# Designing a minibinder for a Desulfovibrio gamma-glutamylcyclotransferase AIG2-like domain-containing protein

Target sequence: MMREPLLKVYGHVYPISDAFYADLDAACADALADDADEPVLCREGDMARVSFEGVYFPVDDVLAALARHLRPEHQGKLDVLDLENWRLTRHLFDQGRIRSSSAPLNNVLDYSGH

Starting binder sequence: GLIGRFSSEILNIFSEEELQSILDIIEKYGLNEESFRQFKSSSDAWDFVEEKLAENNGISEEDADLAFIIGIDLFR

Computed backbone of the complex, before any changes:
């Protein structure tokens, strides 16, 4: 019976440093996840991973933190699944920069075509 | 094959290798066109994804959501 989240965000960045992670952690602080007990950001060795499902994620603050730290050796992405507007946006980390691309998602199962 | 059915926008986001990996996940968990045709709403589809997460230790939420999204897009 649980209502499906309107926003899902999945990402990772490698390699991570303590300063980089701390800035990402601060940027994620205002996230409003459906499950408050699940961490939005975690560290897996040299990789930071974002996993969020809920109503609000501070995408711009996270992208700003990434822009401050990204260098050419970094790899990763941040995917934003906007299920209110049925759109996927990928923020790819490439050559120390963020390259963003967007695509509509198939909403044939959602009859809110108003 | 199936890769050729995706929109240019999807192909701009995902590499062909990444899309094939997602299709392999769909197949690994026994999903096919008939599976996706059974869903009557987005809620039913996401409930199914949650059940697969509960049944399978090796699938992440991200991979399950991608399998759902790509499966709907492909088999609509």
């Amino acid at each position: 019976m649980m209502r499906e989240p309107l926003l899902k965000v999945y990402g990772h960045v490698y390699p991570i440093s303590d300063a980089f992670y701390a800035d990402l952690d601060a940027a994620c602080a205002d996230a409003l996840a459906d499950d408050a007990d699940e961490p939005v950001l975690c560290r897996e060795g040299d990789m930071a991973r974002v996993s969020f499902e809920g109503v609000y994620f501070p995408v711009d603050d996270v992208l700003a933190a990434l822009a401050r730290h990204l260098r050419p050796e970094h790899q990763g992405k941040l995917d934003v699944l906007d299920l209110e507007n049925w759109r996927l946006t990928r923020h790819l980390f490439d050559q120390g920069r963020i390259r963003s691309s967007s695509a509509p998602l198939n909403n044939v199962l959602d009859y809110s075509g108003h | 094959g199936l890769i050729g059915r995706f929109s240019s926008e999807i192909l701009n986001i995902f590499s062909e290798e990444e899309l094939q990996s997602i299709l392999d996940i769909i197949e690994k968990y026994g999903l096919n066109e008939e599976s996706f045709r059974q869903f009557k709403s987005s809620s039913d589809a996401w409930d199914f994804v949650e059940e697969k997460l509960a049944e399978n230790n090796g699938i992440s939420e991200e991979d399950a959501d991608l399998a759902f999204i790509i499966g709907i897009d492909l088999f609509r």

All structures and outcomes here are computed predictions, and none has been tested in the laboratory.

## 1. G1S

What does G1S do at the binder's first residue? Predicted affinity is higher, and this mutant becomes the baseline. Neither glycine nor serine makes steady contact with the target. Elsewhere, binder Lys40 gains a backbone hydrogen bond to target Ser112, but nothing clearly connects this to the mutation.

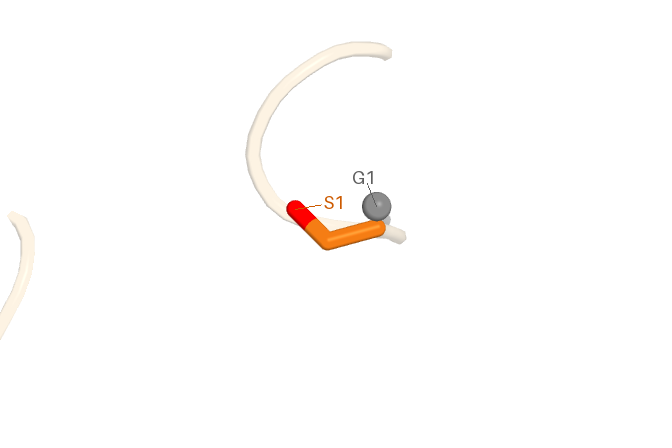
G1S, with no target residue near enough to draw; close-ups show old side chains in gray, new ones in orange and target residues in blue. The close-ups each come from a single predicted structure, whose polar contacts are dashed; the text goes by what most predictions agree on, which may be fewer bonds.

## 2. E9W, E18D and E61Q

How does the baseline respond to E9W in helix 1, E18D in helix 2 and E61Q in helix 5? Computed binding goes down sharply, so all are discarded. Asp18 keeps the salt bridge to target Arg90, and Gln61 removes a like-charge pairing with target Glu53. The bulky Trp9, however, trades the target's Pro104 for Leu105. The binder shifts, and its Asn12 and Ile13 lose their hold on target Ser101. Dislodging helix 1 may be the cost, though no mutation is tested alone.

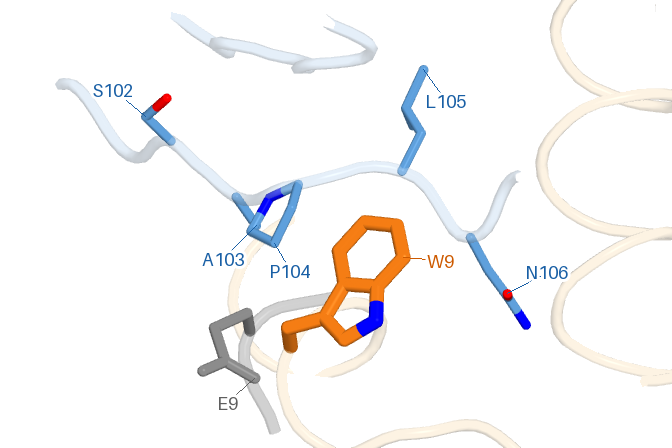
E9W beside target Ala103, Pro104 and Leu105.

## 3. D65E and R76Q

What follows from D65E in helix 5 and R76Q at the binder's tail? Predicted affinity is lower, and the baseline stays. Asp65 forms a salt bridge with target Lys8 and a hydrogen bond with target Tyr10. The longer glutamate keeps the bridge but loses the hydrogen bond, suggesting that reach matters as well as charge. Gln76, now against target Leu109, could also contribute.

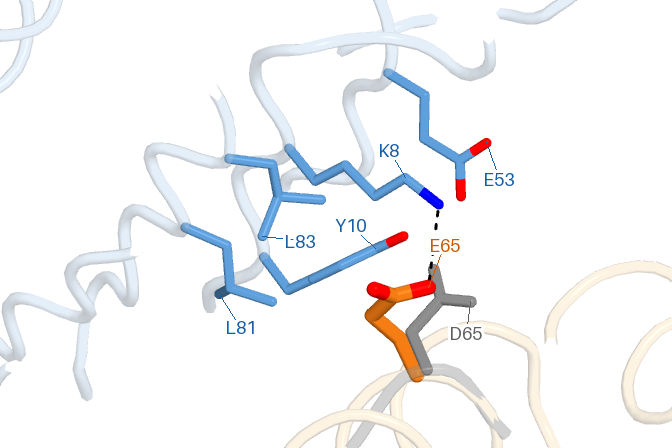
D65E with target Lys8, Tyr10 and Leu81.

## 4. E62K and D65L

Suppose helix 5 takes E62K and D65L together? There is a large drop in computed binding, and neither is kept. Lys62 pairs with the target's Asp79, but gives up glutamate's salt bridge to Lys77 and sits near the positive Lys77 and Arg90. Leu65 can neither pair with target Lys8 nor hydrogen-bond to Tyr10. The binder also shifts, and this patch appears to prefer the original acids.

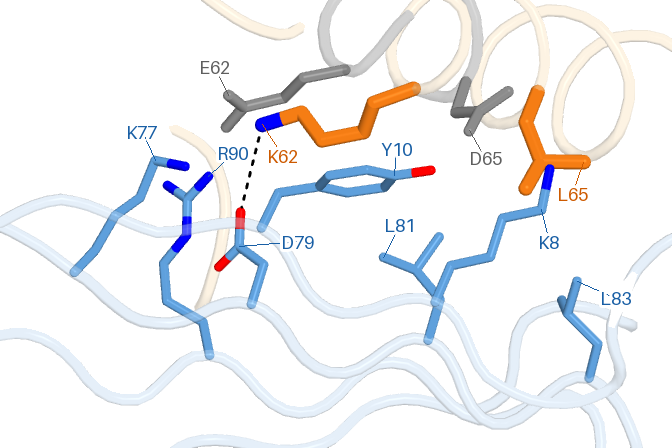
E62K and D65L among target Lys8, Tyr10, Lys77, Asp79 and Arg90.

## 5. S42N

Does S42N in helix 4 make a difference? Computed binding goes down, so serine stays. Ser42 only grazes the target, while asparagine rests against target Trp86. Meanwhile, the backbone hydrogen bonds from binder Lys40 and Ile72 to target Ser112 and Asn106 disappear, which may outweigh the new packing.

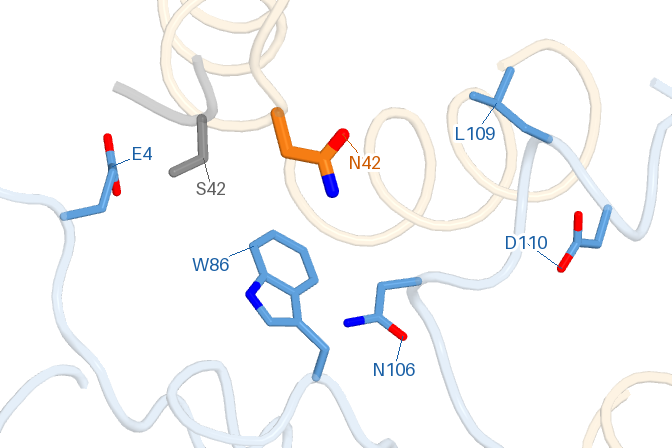
S42N near target Trp86, Asn106 and Leu109.

## 6. E18R and W46F

What about E18R in helix 2 with W46F in helix 4? This mutant has lower predicted affinity and is set aside. Reversing the charge at position 18 removes the salt bridge to target Arg90. The smaller Phe46 still touches the target's Glu4 and Leu83 but no longer Lys8. Either loss could be responsible.

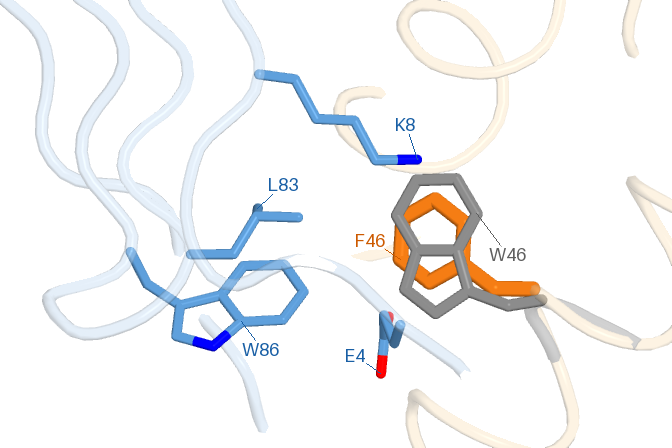
W46F with target Glu4, Lys8, Leu83 and Trp86.

## 7. I72V, D73S and R76Q

How do I72V, D73S and R76Q affect the binder's C-terminal end? Computed binding is about the same, and the baseline stands. Val72 loses isoleucine's contacts with target Asn106 and Leu109, and Gln76 has no steady partner. In exchange, Ser73 hydrogen-bonds to the backbone of target Val108, and the shifted binder brings its Arg5 against target Leu109. Gains and losses seem to cancel.

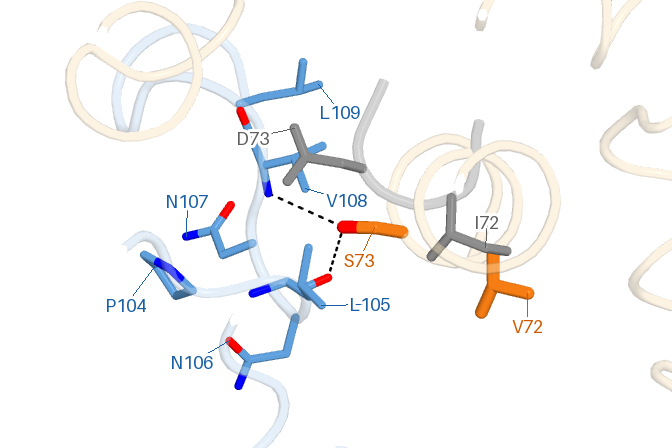
I72V and D73S along the target loop from Pro104 to Leu109.

## 8. Y29H, L66Y and I69V

What comes of Y29H in helix 2 with L66Y and I69V in helix 5? Computed binding goes up, and all three enter the baseline. Leu66 had no steady partner, whereas tyrosine packs against the target's Tyr10, Asp79 and Leu81 and hydrogen-bonds to Lys77 and Asp79. A ring tipped with a hydroxyl suits such a partly greasy, partly charged surface, making Tyr66 the likeliest contributor, though it is not tested alone. Val69 keeps isoleucine's contacts with target Leu81 and Leu105, and position 29 stays out of the interface.

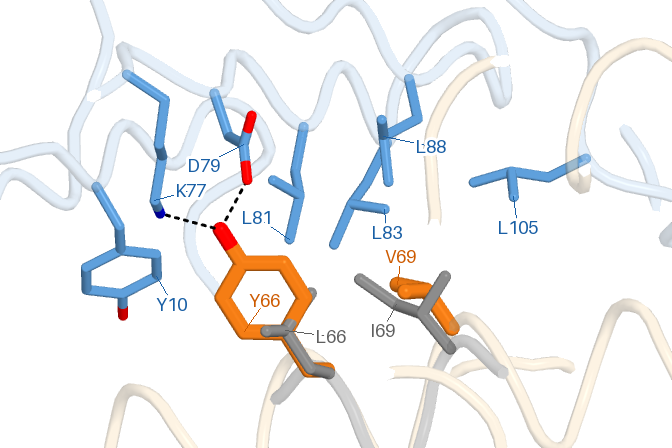
L66Y and I69V with target Tyr10, Lys77, Asp79, Leu81 and Leu105.

## 9. S41T, S42N and N57G

Where do S41T, just before helix 4, and S42N and N57G, within it, leave the design? Predicted affinity is essentially unchanged, and none is adopted. Position 41 only brushes the target, and position 57 has no steady contact. Ser42 already touches target Trp86 in this baseline, and asparagine does likewise. The earlier cost of S42N evidently depends on context.

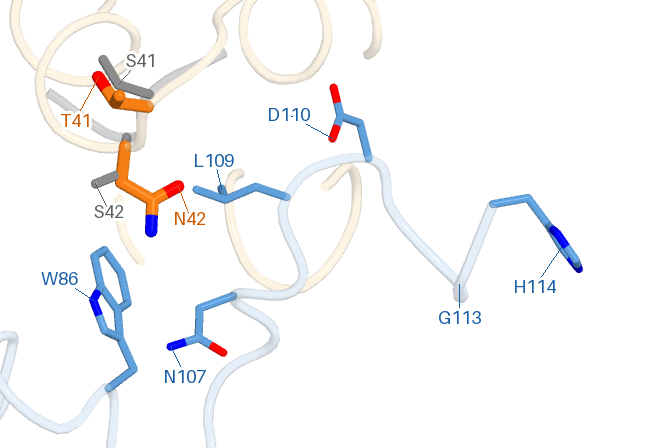
S41T and S42N near target Trp86, Leu109 and Asp110.

## 10. F6I and S43R

What happens with F6I in the binder's opening loop and S43R in helix 4? Predicted affinity is higher, making this mutant the baseline. Neither Phe6 nor Ser43 had a steady target contact, and Ile6 still has none. Arg43 reaches across to pack against the target's Glu4 and Trp86 and hydrogen-bond to the backbone of Pro5 and Leu83. As the binder shifts, its Trp46 settles against target Leu81, Leu83 and Trp86. Arginine's length and hydrogen-bond donors plausibly explain the gain, though Ile6 could help indirectly.

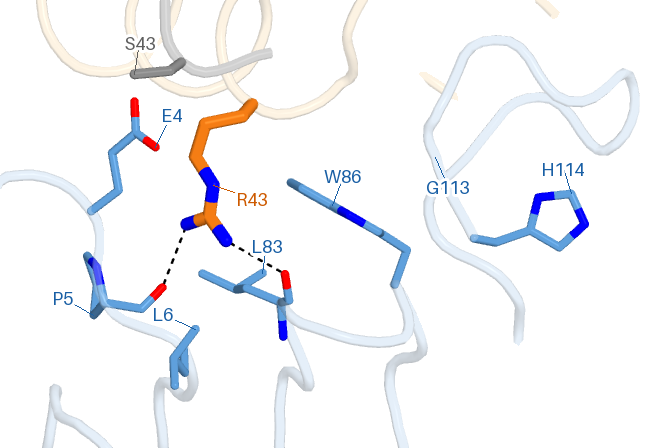
S43R with target Glu4, Pro5, Leu83 and Trp86.

## 11. I72L

Does the difference between two isomers matter in I72L, in helix 5? It does: computed binding goes down, and isoleucine is retained. Ile72 lies against target Leu105, while leucine moves to Asn106 and Leu109. Binder Tyr66 also loses its packing on target Tyr10, so the altered shape may disturb how the helix sits.

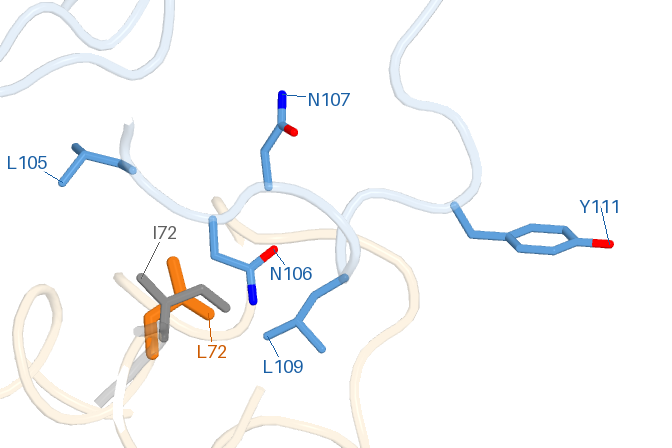
I72L beside target Leu105, Asn106 and Leu109.

## 12. R37P, K40F and R43M

How does the design fare with R37P in helix 3, K40F in the following loop and R43M in helix 4? Predicted affinity is much lower, so the baseline remains. Met43 still touches the target's Glu4, but lacks arginine's Trp86 contact and its hydrogen bonds to the Pro5 and Leu83 backbone. Positions 37 and 40 hardly meet the target before or after. Losing Arg43 is a likely cause, but proline may also distort helix 3.

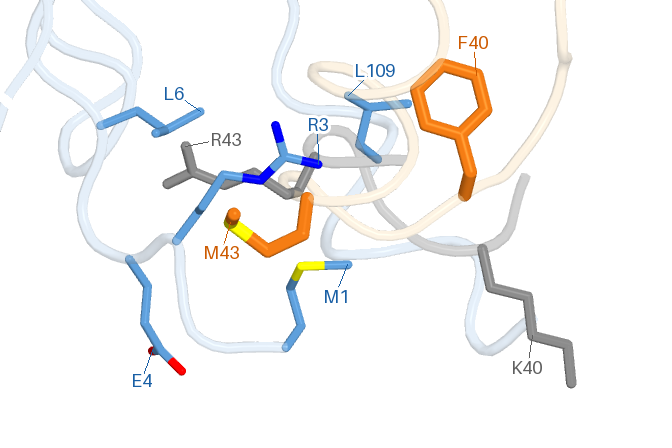
R43M and K40F, with the old binder laid onto the new pose, near target Glu4, Leu6 and Leu109.

## 13. I72V

What does I72V do alone in helix 5? Computed binding holds about level, and Ile72 stays. Valine exchanges the target's Leu105 for Asn107 and Val108, while binder Glu61 gains a salt bridge to target Lys8. Valine branches next to the backbone, as isoleucine does and leucine does not, which may be why it is tolerated.

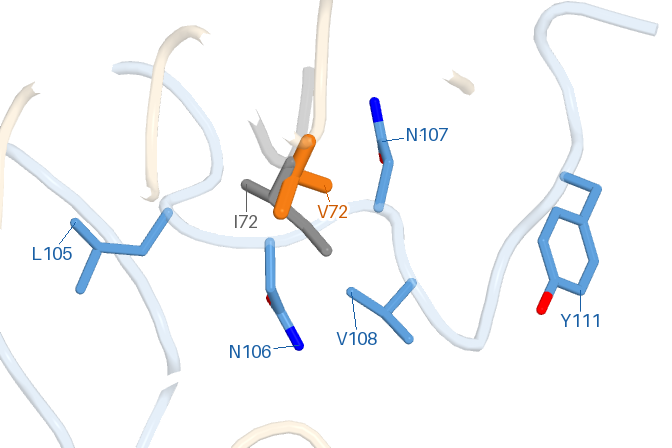
I72V near target Leu105, Asn107 and Val108.

## 14. F39R

What is the effect of F39R, in the loop before helix 4? The mutant is rejected, with lower predicted affinity. Phe39 has no steady target contact in this baseline, and arginine only skims target Tyr111. Binder Arg43 loses its hydrogen bond to the backbone of target Pro5, so the phenylalanine may help position helix 4 from within the binder.

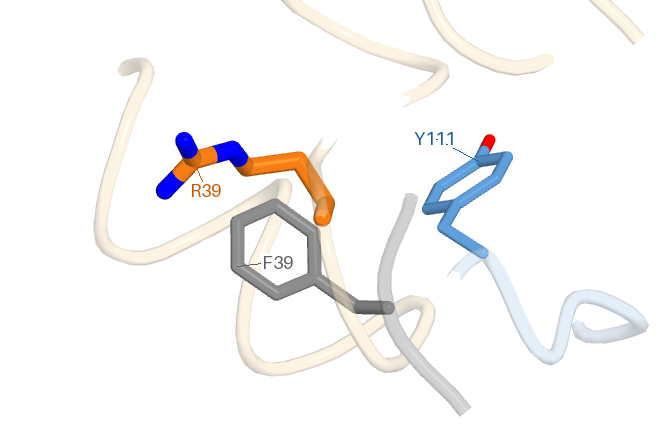
F39R near target Tyr111.

## 15. I13W

How does helix 1 take I13W? Computed binding goes down steeply, and Ile13 is kept. Both side chains pack against the target's Leu88, Arg90 and Ser101 through Ala103, and both versions keep a backbone hydrogen bond to Arg90. Tryptophan even adds a hydrogen bond to Ser101. The contacts do not explain the drop, though the large ring may fit with strain.

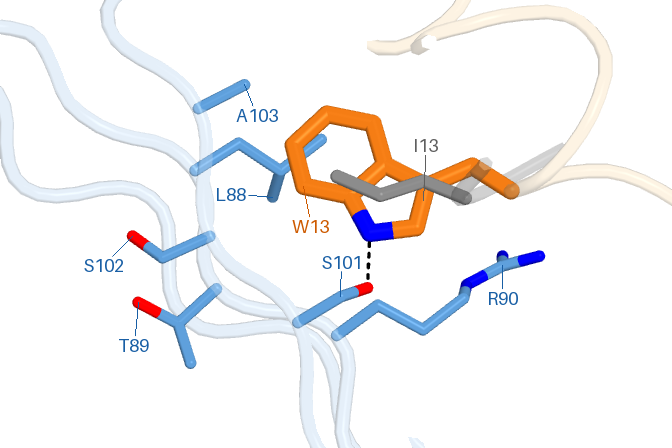
I13W with target Leu88, Arg90, Ser101, Ser102 and Ala103.

## 16. Y66H and V69L

What results from Y66H and V69L in helix 5? Predicted affinity is far lower, and both are dropped. The shorter His66 still hydrogen-bonds to the target's Asp79, but loses the Lys77 hydrogen bond and the Tyr10 packing. Leu69 adds contact with target Leu81, while binder Asp65 stops packing against target Lys8. This fits an important role for Tyr66, although Leu69 may share the blame.

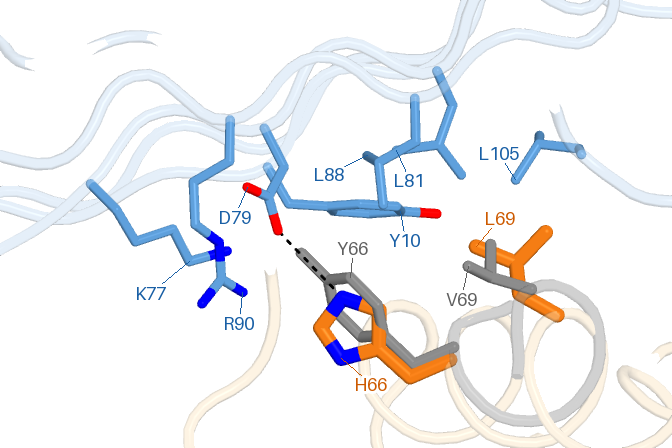
Y66H and V69L with target Tyr10, Lys77, Asp79, Leu81 and Leu105.

## 17. F14W, K40S and E61R

What if the loop mutations F14W and K40S accompany E61R in helix 5? Computed binding goes down by a wide margin, leaving the baseline in place. Arg61 turns a like-charge pairing into salt bridges with target Glu38 and Glu53, and Ser40 stays peripheral. But Trp14 lacks phenylalanine's packing on target Arg90, binder Ile13 loses its backbone hydrogen bond to that residue, and binder Arg43 leaves target Trp86. The new charge pairs apparently cannot offset these losses.

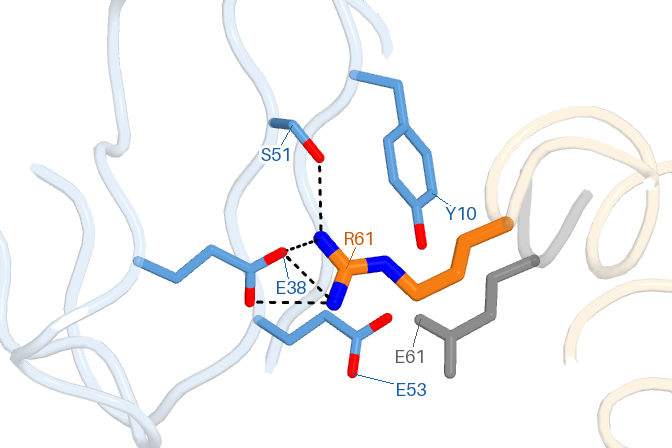
E61R with target Glu38, Ser51 and Glu53.

## 18. S42L

Does S42L in helix 4 change the picture? Predicted affinity hardly moves, and serine remains. Leucine keeps the contact with the target's Trp86 and extends to Asn106 and Tyr111. There seems to be room for a larger side chain here, but little reward for it.

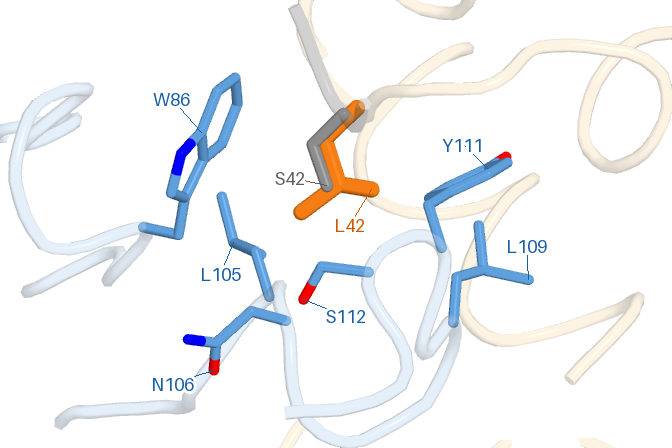
S42L with target Trp86, Asn106 and Tyr111.

## What this target wants from a binder

The best design is mutant 10, which carries G1S, F6I, Y29H, S43R, L66Y and I69V and has much higher predicted affinity than the start.

Final binder sequence: SLIGRISSEILNIFSEEELQSILDIIEKHGLNEESFRQFKSSRDAWDFVEEKLAENNGISEEDADYAFVIGIDLFR

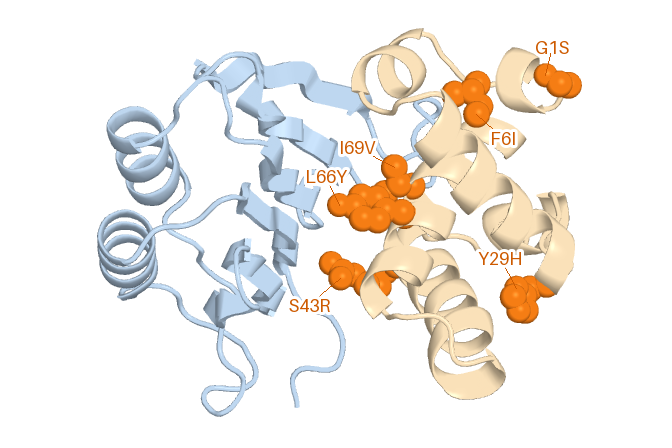
The final complex, with the target in pale blue, the binder in pale orange and side chains that differ from the start as orange spheres.

The predictions favor a binder that holds three patches, although many of these preferences are inferred from combined mutations. Around the target's Leu88, Arg90 and Ser101 through Ala103, they favor medium-sized hydrophobic side chains, binder Ile13 and Phe14, with an acid at position 18 to pair with Arg90.

On the target's Lys8, Tyr10, Lys77 and Asp79, they favor precisely placed polar groups: binder Glu62, the short Asp65, and Tyr66 with its ring and hydroxyl. Around the target's Leu83 and Trp86, they favor binder Arg43 for hydrogen bonds to the backbone and Trp46 for broad packing. Nearby, binder Val69 and Ile72 cover target Leu105, with valine also acceptable at 72.

The predictions argue against tryptophan at binder position 13, leucine at 72 and arginine at 39. Less certainly, they disfavor tryptophan at 9 or 14 and charge reversal at 18 or 62. Extra contacts alone do not ensure higher predicted affinity, especially when established ones are lost in the exchange.